# A nanobody against a FlgD/Vpr Ig-like domain

Picture a phenylalanine standing on a beta strand, with the loops of a nanobody gathered around its ring. It belongs to our target, a FlgD/Vpr Ig-like domain-containing protein from a Poribacteria bacterium. Nothing here is measured experimentally: structures and binding effects alike are computational predictions.

Here is the target: MWDYRSVDEPSSVESRGKKLVTLGQIKRTQLFQNYPNPFNPETWIPYRLADASDVQITIYDARGTVVRQLDLGHQRAGAYQTRGRAAHWDGTNETGEKVSSGVYFYQLQADNVSLLRKMVILQ

And here is the starting nanobody: QVQLVESGGGLVQPGRSLRLSCAASGYTISNAVMAWYRQAPGKQRELVASIFTEGIINYADSVKGRFTISRDNGKNTVYLQMNSLKPEDTAVYYCNVPANNYWGQGTQVTVSS

Predicted starting complex, target first:
Amino acid sequence: MWDYRSVDEPSSVESRGKKLVTLGQIKRTQLFQNYPNPFNPETWIPYRLADASDVQITIYDARGTVVRQLDLGHQRAGAYQTRGRAAHWDGTNETGEKVSSGVYFYQLQADNVSLLRKMVILQ
Amino acid sequence: QVQLVESGGGLVQPGRSLRLSCAASGYTISNAVMAWYRQAPGKQRELVASIFTEGIINYADSVKGRFTISRDNGKNTVYLQMNSLKPEDTAVYYCNVPANNYWGQGTQVTVSS
Repeated sequence: MWDYRSVDEPSSVESRGKKLVTLGQIKRTQLFQNYPNPFNPETWIPYRLADASDVQITIYDARGTVVRQLDLGHQRAGAYQTRGRAAHWDGTNETGEKVSSGVYFYQLQADNVSLLRKMVILQ
Repeated sequence: QVQLVESGGGLVQPGRSLRLSCAASGYTISNAVMAWYRQAPGKQRELVASIFTEGIINYADSVKGRFTISRDNGKNTVYLQMNSLKPEDTAVYYCNVPANNYWGQGTQVTVSS
């Protein structure tokens, strides 16, 4: 089950009954909870782009060391949330080795927008 | 019961400095990743700086060399030292715990002549 809350929103923000978009329009770039989470050995990282952007996802361990960088290239505005469109991580570092079980962080960079979330791998 | 309280914002002239503080209660920051975000008028919130458990730090390109994140575990407080402030730094600055999605209420920084 997805967690649709975005890290770019304060926890106390509420929009009572108002729609933020009309018919599929995306108003801001968002980074969502990966699924599955926890995961073994792979996960999908869903996001939305408000504007066409050069997109990169950097994966850090809890200490802040870069484990993996996913260069997703230039992408049109839109939703990247299904398995065919979301970013994918197979739980390996840049040399193809499985990473240790634990807490990791993933950072979306879409042009000037940067967002950071937690994930948990069990392998 | 978890509370993050930002302070230290204000109105300053370009080129000046401010130091923001984020005092945490109900949550111990010593083994946590901590982050500062900012949201300028009419823009979406963006990550400014993060500090990881072993002290590795990342900055947005727009603030590298000017801002410094740090923490004092004894005071359970995270800091953002902001030097050489520019009008583009005008925003509400938020303290955040990424692992738990905890947020403070924000502190306003306005850089204007």

Numbering runs sequentially along each chain, without an antibody scheme. Our ring is target Phe105, touched by binder Val33 from CDR1, Phe52 from CDR2, and Pro98 and Ala99 from CDR3. CDR2 also lies along the target from Tyr60 to Gly64, while the binder's framework meets the strand around target Ser114. Each variant carries one binder mutation, and we compare it with the baseline, the best design so far.

## CDR1 and CDR2 around the ring and its neighbouring loop

The Asn58→Arg variant, modelled in complex with the target, is seemingly a weaker binder. The asparagine rests against target Tyr60, whereas the arginine lies against target Arg63, and the nanobody docks differently. Bringing positive side chains together may be costly, though the changed pose makes the cause hard to isolate.

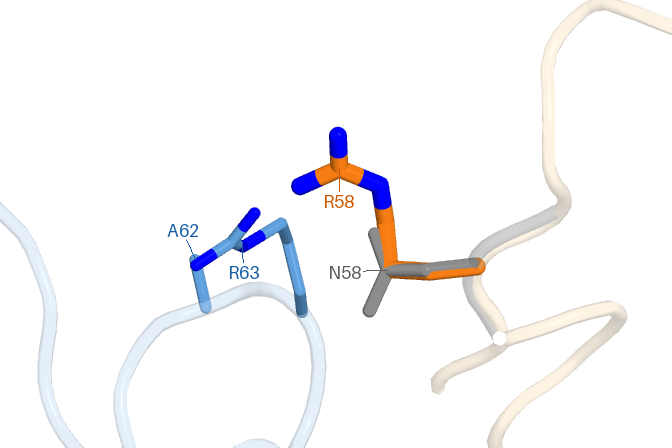
Asn58→Arg near target Ala62 and Arg63, with the old binder laid onto the new pose, the old side chain gray, the new one orange and target residues blue. Each close-up shows one of several predicted models, with close polar atoms joined by dashes; some don't hold up in repeat predictions, and the text doesn't count them.

Next we evaluate Val33→Leu, and the result is predicted to bind far more loosely than the baseline. Leucine still touches target Phe105, and binder Leu47 gains contact with target Leu116. But binder Thr53 loses its hydrogen bonds to the backbone of target Ala62, and binder Pro98 comes off the ring. The longer side chain may act as a wedge.

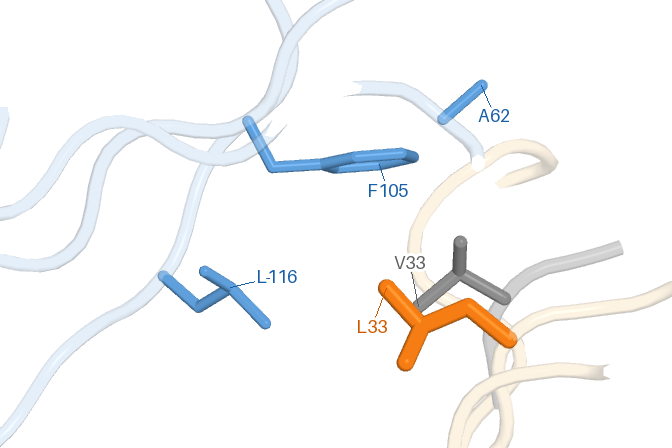
Val33→Leu beside target Ala62, Phe105 and Leu116.

In the Ile56→Phe variant, the binder's predicted hold on the target is weaker. Both side chains lie against target Arg63 and Gly64, so the contacts do not explain the loss. Perhaps a rigid ring is too bulky for this loop.

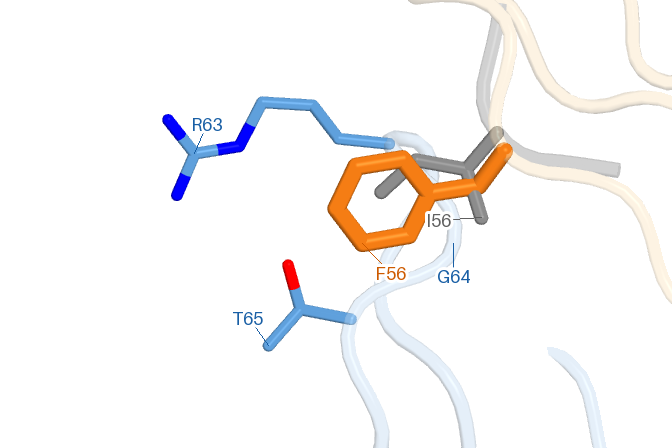
Ile56→Phe beside target Arg63, Gly64 and Thr65.

Modelled with the target, Val33→Ile appears to be a far weaker binder. Valine sits against target Phe105, but with isoleucine no reliable binding arrangement emerges. Taken with leucine, this suggests there is little room for even one more carbon.

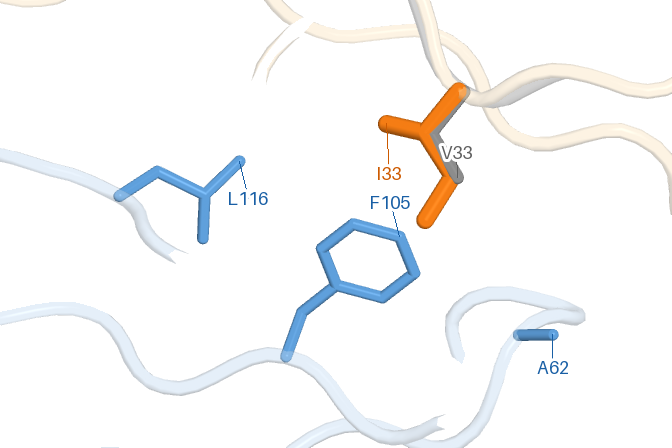
Val33→Ile, laid onto the baseline pose, with target Ala62, Phe105 and Leu116.

We turn to Glu54→Tyr, which gives a much looser predicted binder than the baseline. Tyrosine keeps the contact with target Arg63, but binder Phe52 leaves target Ala62, and binder Ala99 loses its backbone hydrogen bond to target Lys118. Glutamate's negative charge plausibly suits the arginine in a way a neutral ring cannot.

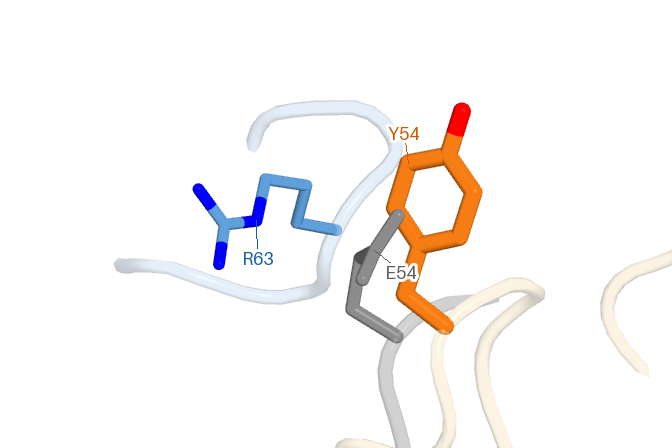
Glu54→Tyr next to target Arg63.

With Phe52→Gln, the computed hold is far weaker. The binder's phenylalanine spans target Tyr60, Ala62, Arg63, Gly64 and Phe105, while the glutamine variant cannot be placed with any certainty. A flexible, polar amide probably cannot replace the broad face that bridges the target's loop and strands.

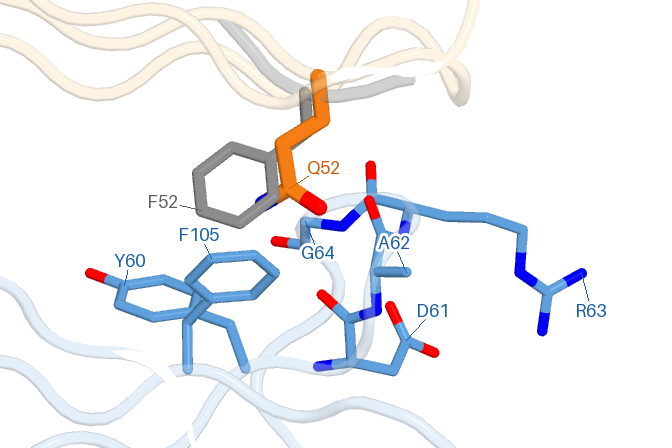
Phe52→Gln, laid onto the baseline pose, with target Tyr60 through Gly64 and Phe105.

The Ile57→Thr variant, modelled in the complex, is seemingly a stronger binder. Neither residue makes lasting contact with the target, so the contacts offer no explanation. A smaller, polar side chain might help CDR2 adopt a suitable shape. We carry Thr57 forward in the new baseline.

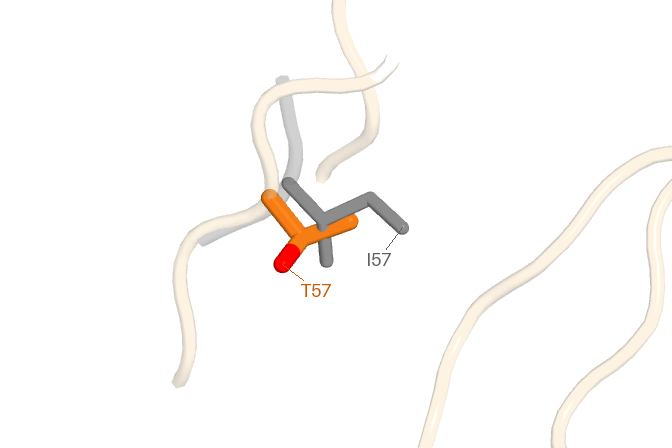
Ile57→Thr, with no target residue close enough to be drawn.

## CDR3 and the other loops around Phe105

Now we evaluate Pro98→Val, and the resulting binder is predicted to be tighter than the baseline. Valine keeps proline's contacts with target Phe105 and Leu116 and also reaches target Arg117. Its branched side chain, or a backbone freed from the proline ring, may fit more closely along this strand. Val98 joins Thr57 in the baseline.

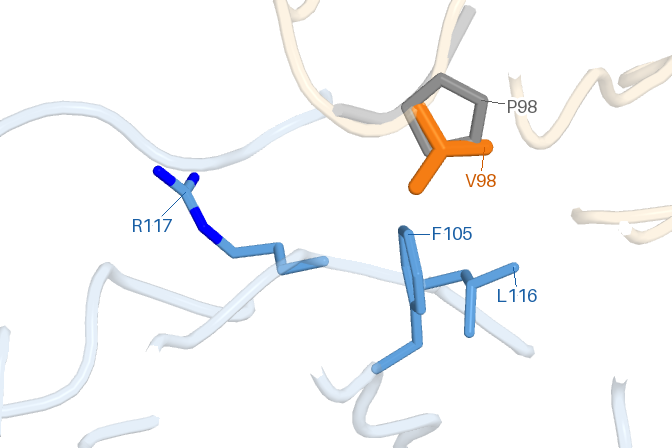
Pro98→Val against target Phe105, Leu116 and Arg117.

In the Val33→Tyr variant, the expected hold is far weaker. We might imagine tyrosine stacking on target Phe105, where valine rests, but no dependable complex forms in the model. Crowding is again the likely reason.

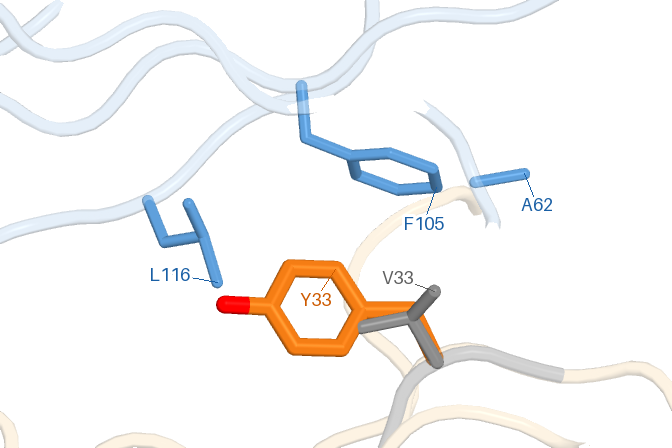
Val33→Tyr, laid onto the baseline pose, with target Ala62, Phe105 and Leu116.

The modelled Val98→Ile variant looks like a much weaker binder. Isoleucine touches target Phe105, Leu116 and Arg117 just as valine does, yet binder Trp103 loses contact with target Val7. The extra carbon may push CDR3 outward, with effects felt farther along the chain.

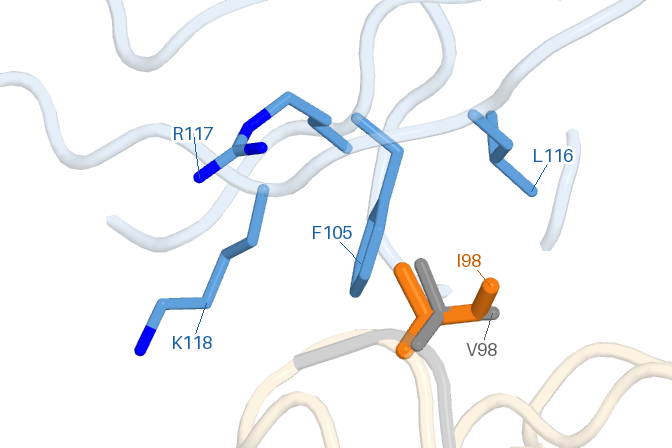
Val98→Ile among target Phe105, Leu116, Arg117 and Lys118.

When we evaluate Ile56→Val, predicted binding is about as tight as the baseline's. The shorter side chain keeps target Gly64 and gives up target Arg63, which suggests that this particular arginine contact contributes little. The baseline retains Ile56.

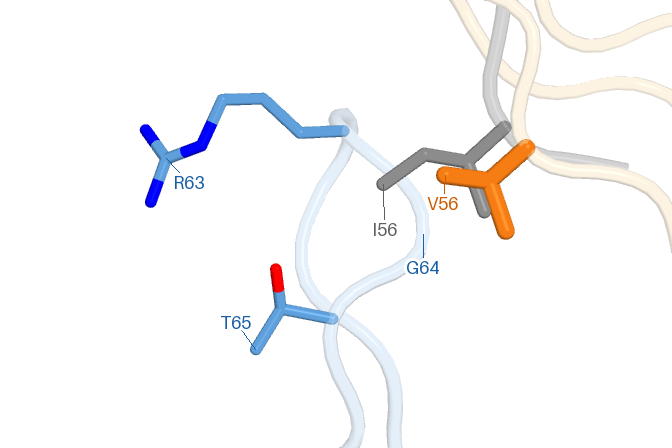
Ile56→Val beside target Arg63, Gly64 and Thr65.

With Val98→Phe, the binder's computed grip is far weaker. Valine nestles against target Phe105, Leu116 and Arg117, whereas the phenylalanine variant has no well-defined placement. If isoleucine already crowds this space, a ring would presumably crowd it too.

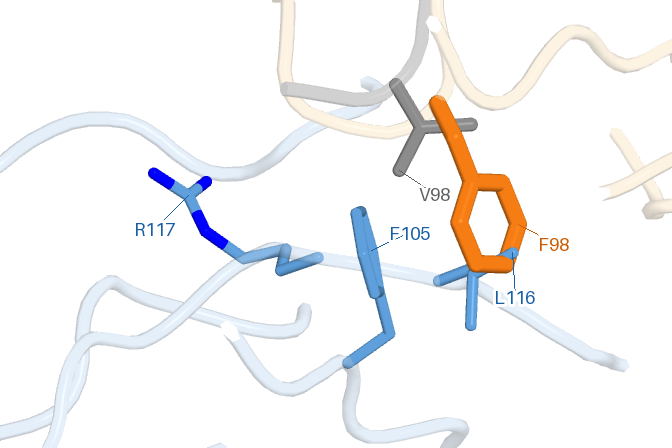
Val98→Phe, laid onto the baseline pose, with target Phe105, Leu116 and Arg117.

## From Tyr60 across to the central strands

The Phe52→Leu variant, modelled with the target, is seemingly a far weaker binder. The nanobody shifts to another pose, where leucine keeps target Gly64 and Phe105 but loses Tyr60, Ala62 and Arg63. Alongside glutamine, this points to a need for the flat aromatic surface, beyond hydrophobicity alone.

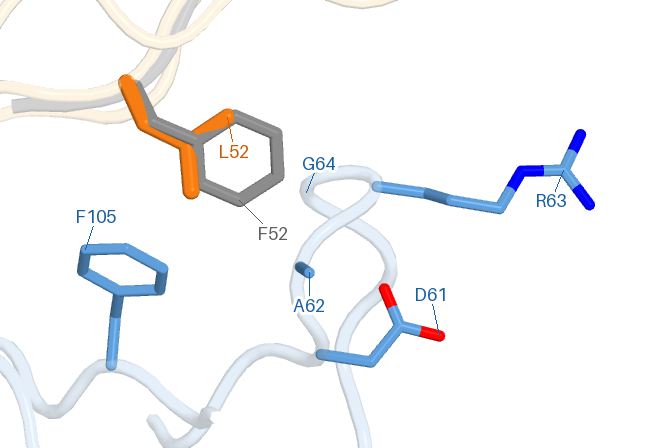
Phe52→Leu, with the old binder laid onto the new pose, near target Asp61 through Gly64 and Phe105.

We evaluate Asn58→Arg on the present baseline, and the result is a tighter predicted binder. Arginine preserves asparagine's contact with target Tyr60 and adds a hydrogen bond to the backbone of target Gly64, a role that suits its long reach and donor groups.

Recall that this mutation weakens predicted binding in the starting design. The background now carries Ile57→Thr + Pro98→Val, which may steady the pose so that arginine can use this site, though we cannot credit either mutation alone. Arg58 enters the baseline.

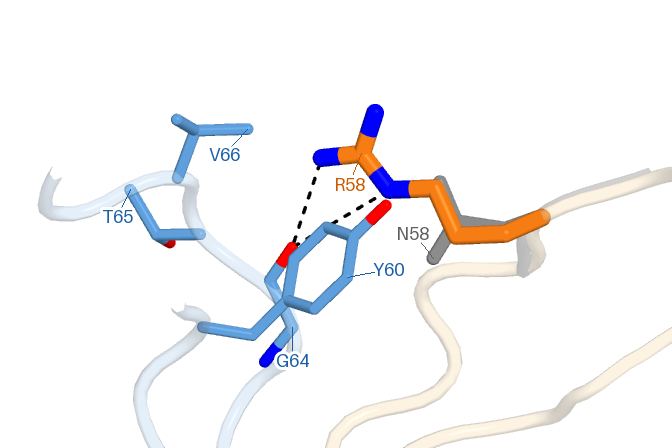
Asn58→Arg with target Tyr60, Gly64, Thr65 and Val66.

With Val33→Ile on this updated baseline, the predicted hold is far weaker. Isoleucine keeps target Phe105 and adds target Ala62, but binder Ala99 no longer rests against target Lys118. The added bulk seems to gain a local contact at the expense of the fit elsewhere.

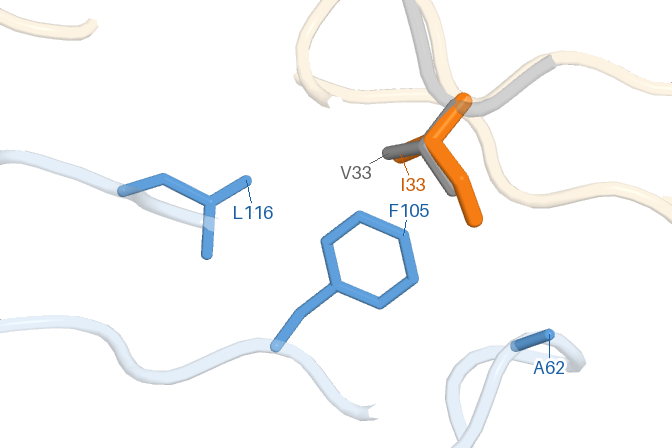
Val33→Ile beside target Ala62, Phe105 and Leu116.

Val98→Phe, now modelled with binder Arg58 present, again appears to be a much weaker binder. Valine's fit against target Phe105, Leu116 and Arg117 gives way to an uncertain docking. The change in CDR2 apparently makes no room for a ring in CDR3.

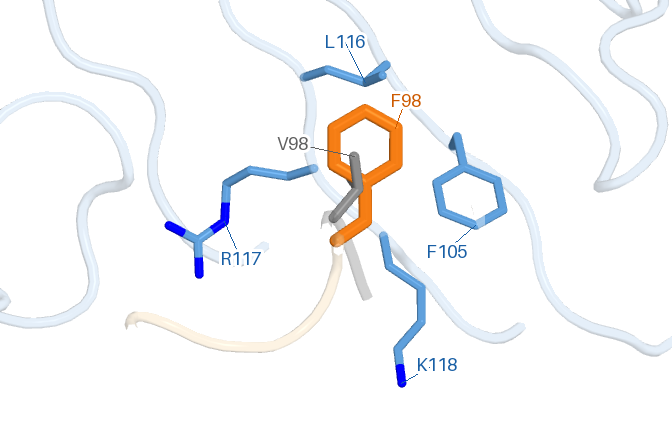
Val98→Phe, laid onto the baseline pose, with target Phe105, Leu116, Arg117 and Lys118.

## The target's Arg63 loop

We turn to Ile56→Thr, which is computed to bind about as tightly as the baseline. Threonine stays against target Gly64 and trades packing on target Arg63 for a hydrogen bond to that residue's backbone. The exchange may be roughly even because the hydroxyl must give up water to make the bond. Ile56 stays.

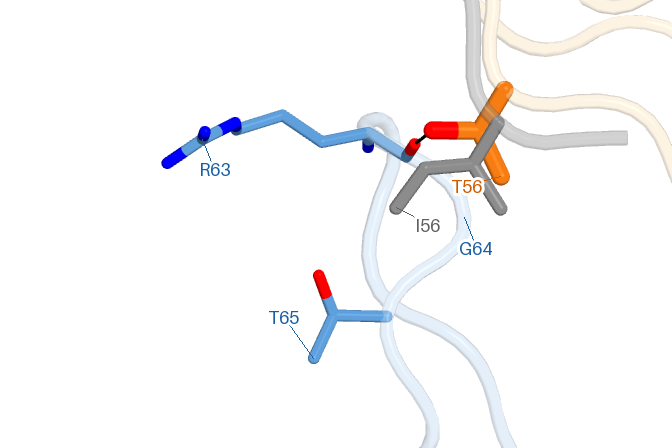
Ile56→Thr beside target Arg63, Gly64 and Thr65.

In the Glu54→Val variant, the predicted hold is far weaker. Glutamate lies against target Arg63, while the valine variant yields no trustworthy pose to inspect. Valine and tyrosine both remove the negative charge, which supports an electrostatic role without proving it.

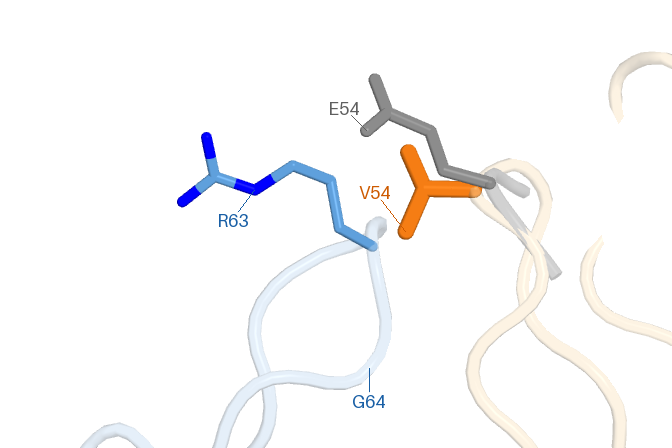
Glu54→Val, laid onto the baseline pose, with target Arg63 and Gly64.

## The whole interface

The best design overall is Ile57→Thr + Asn58→Arg + Pro98→Val. It is predicted to bind far better than the start, and its modelled interface is well defined.

Here is its sequence: QVQLVESGGGLVQPGRSLRLSCAASGYTISNAVMAWYRQAPGKQRELVASIFTEGITRYADSVKGRFTISRDNGKNTVYLQMNSLKPEDTAVYYCNVVANNYWGQGTQVTVSS

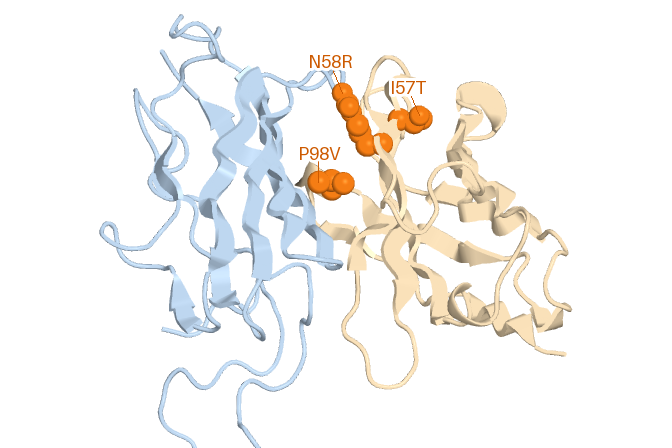
The final complex, with the target pale blue, the binder pale orange and the side chains that differ from the start as orange spheres.

So what does this target want? Around target Phe105, the predictions favor an aromatic ring at binder position 52 and compact valines at 33 and 98. Avoid enlarging either valine: even one extra carbon carries a large predicted cost.

Along the target's loop, they favor glutamate at binder position 54, beside target Arg63. Binder position 56 accepts isoleucine, valine or threonine, and fares worse with phenylalanine. Threonine is preferred at binder position 57, apparently indirectly. Arginine at binder position 58, reaching target Tyr60 and Gly64, is favored in the design that already has Thr57 and Val98.

Beneath these choices lie hydrogen bonds to the target's backbone, from binder Tyr37, Gln44, Leu47 and Thr53 to target Leu116, Thr29, Ser114 and Ala62, respectively. Those binder positions are untested, but their bonds appear in both the starting and final models. On that foundation, the predictions favor a close, uncrowded fit around the target's phenylalanine, with the binder's own ring and its negative charge beside the loop left intact.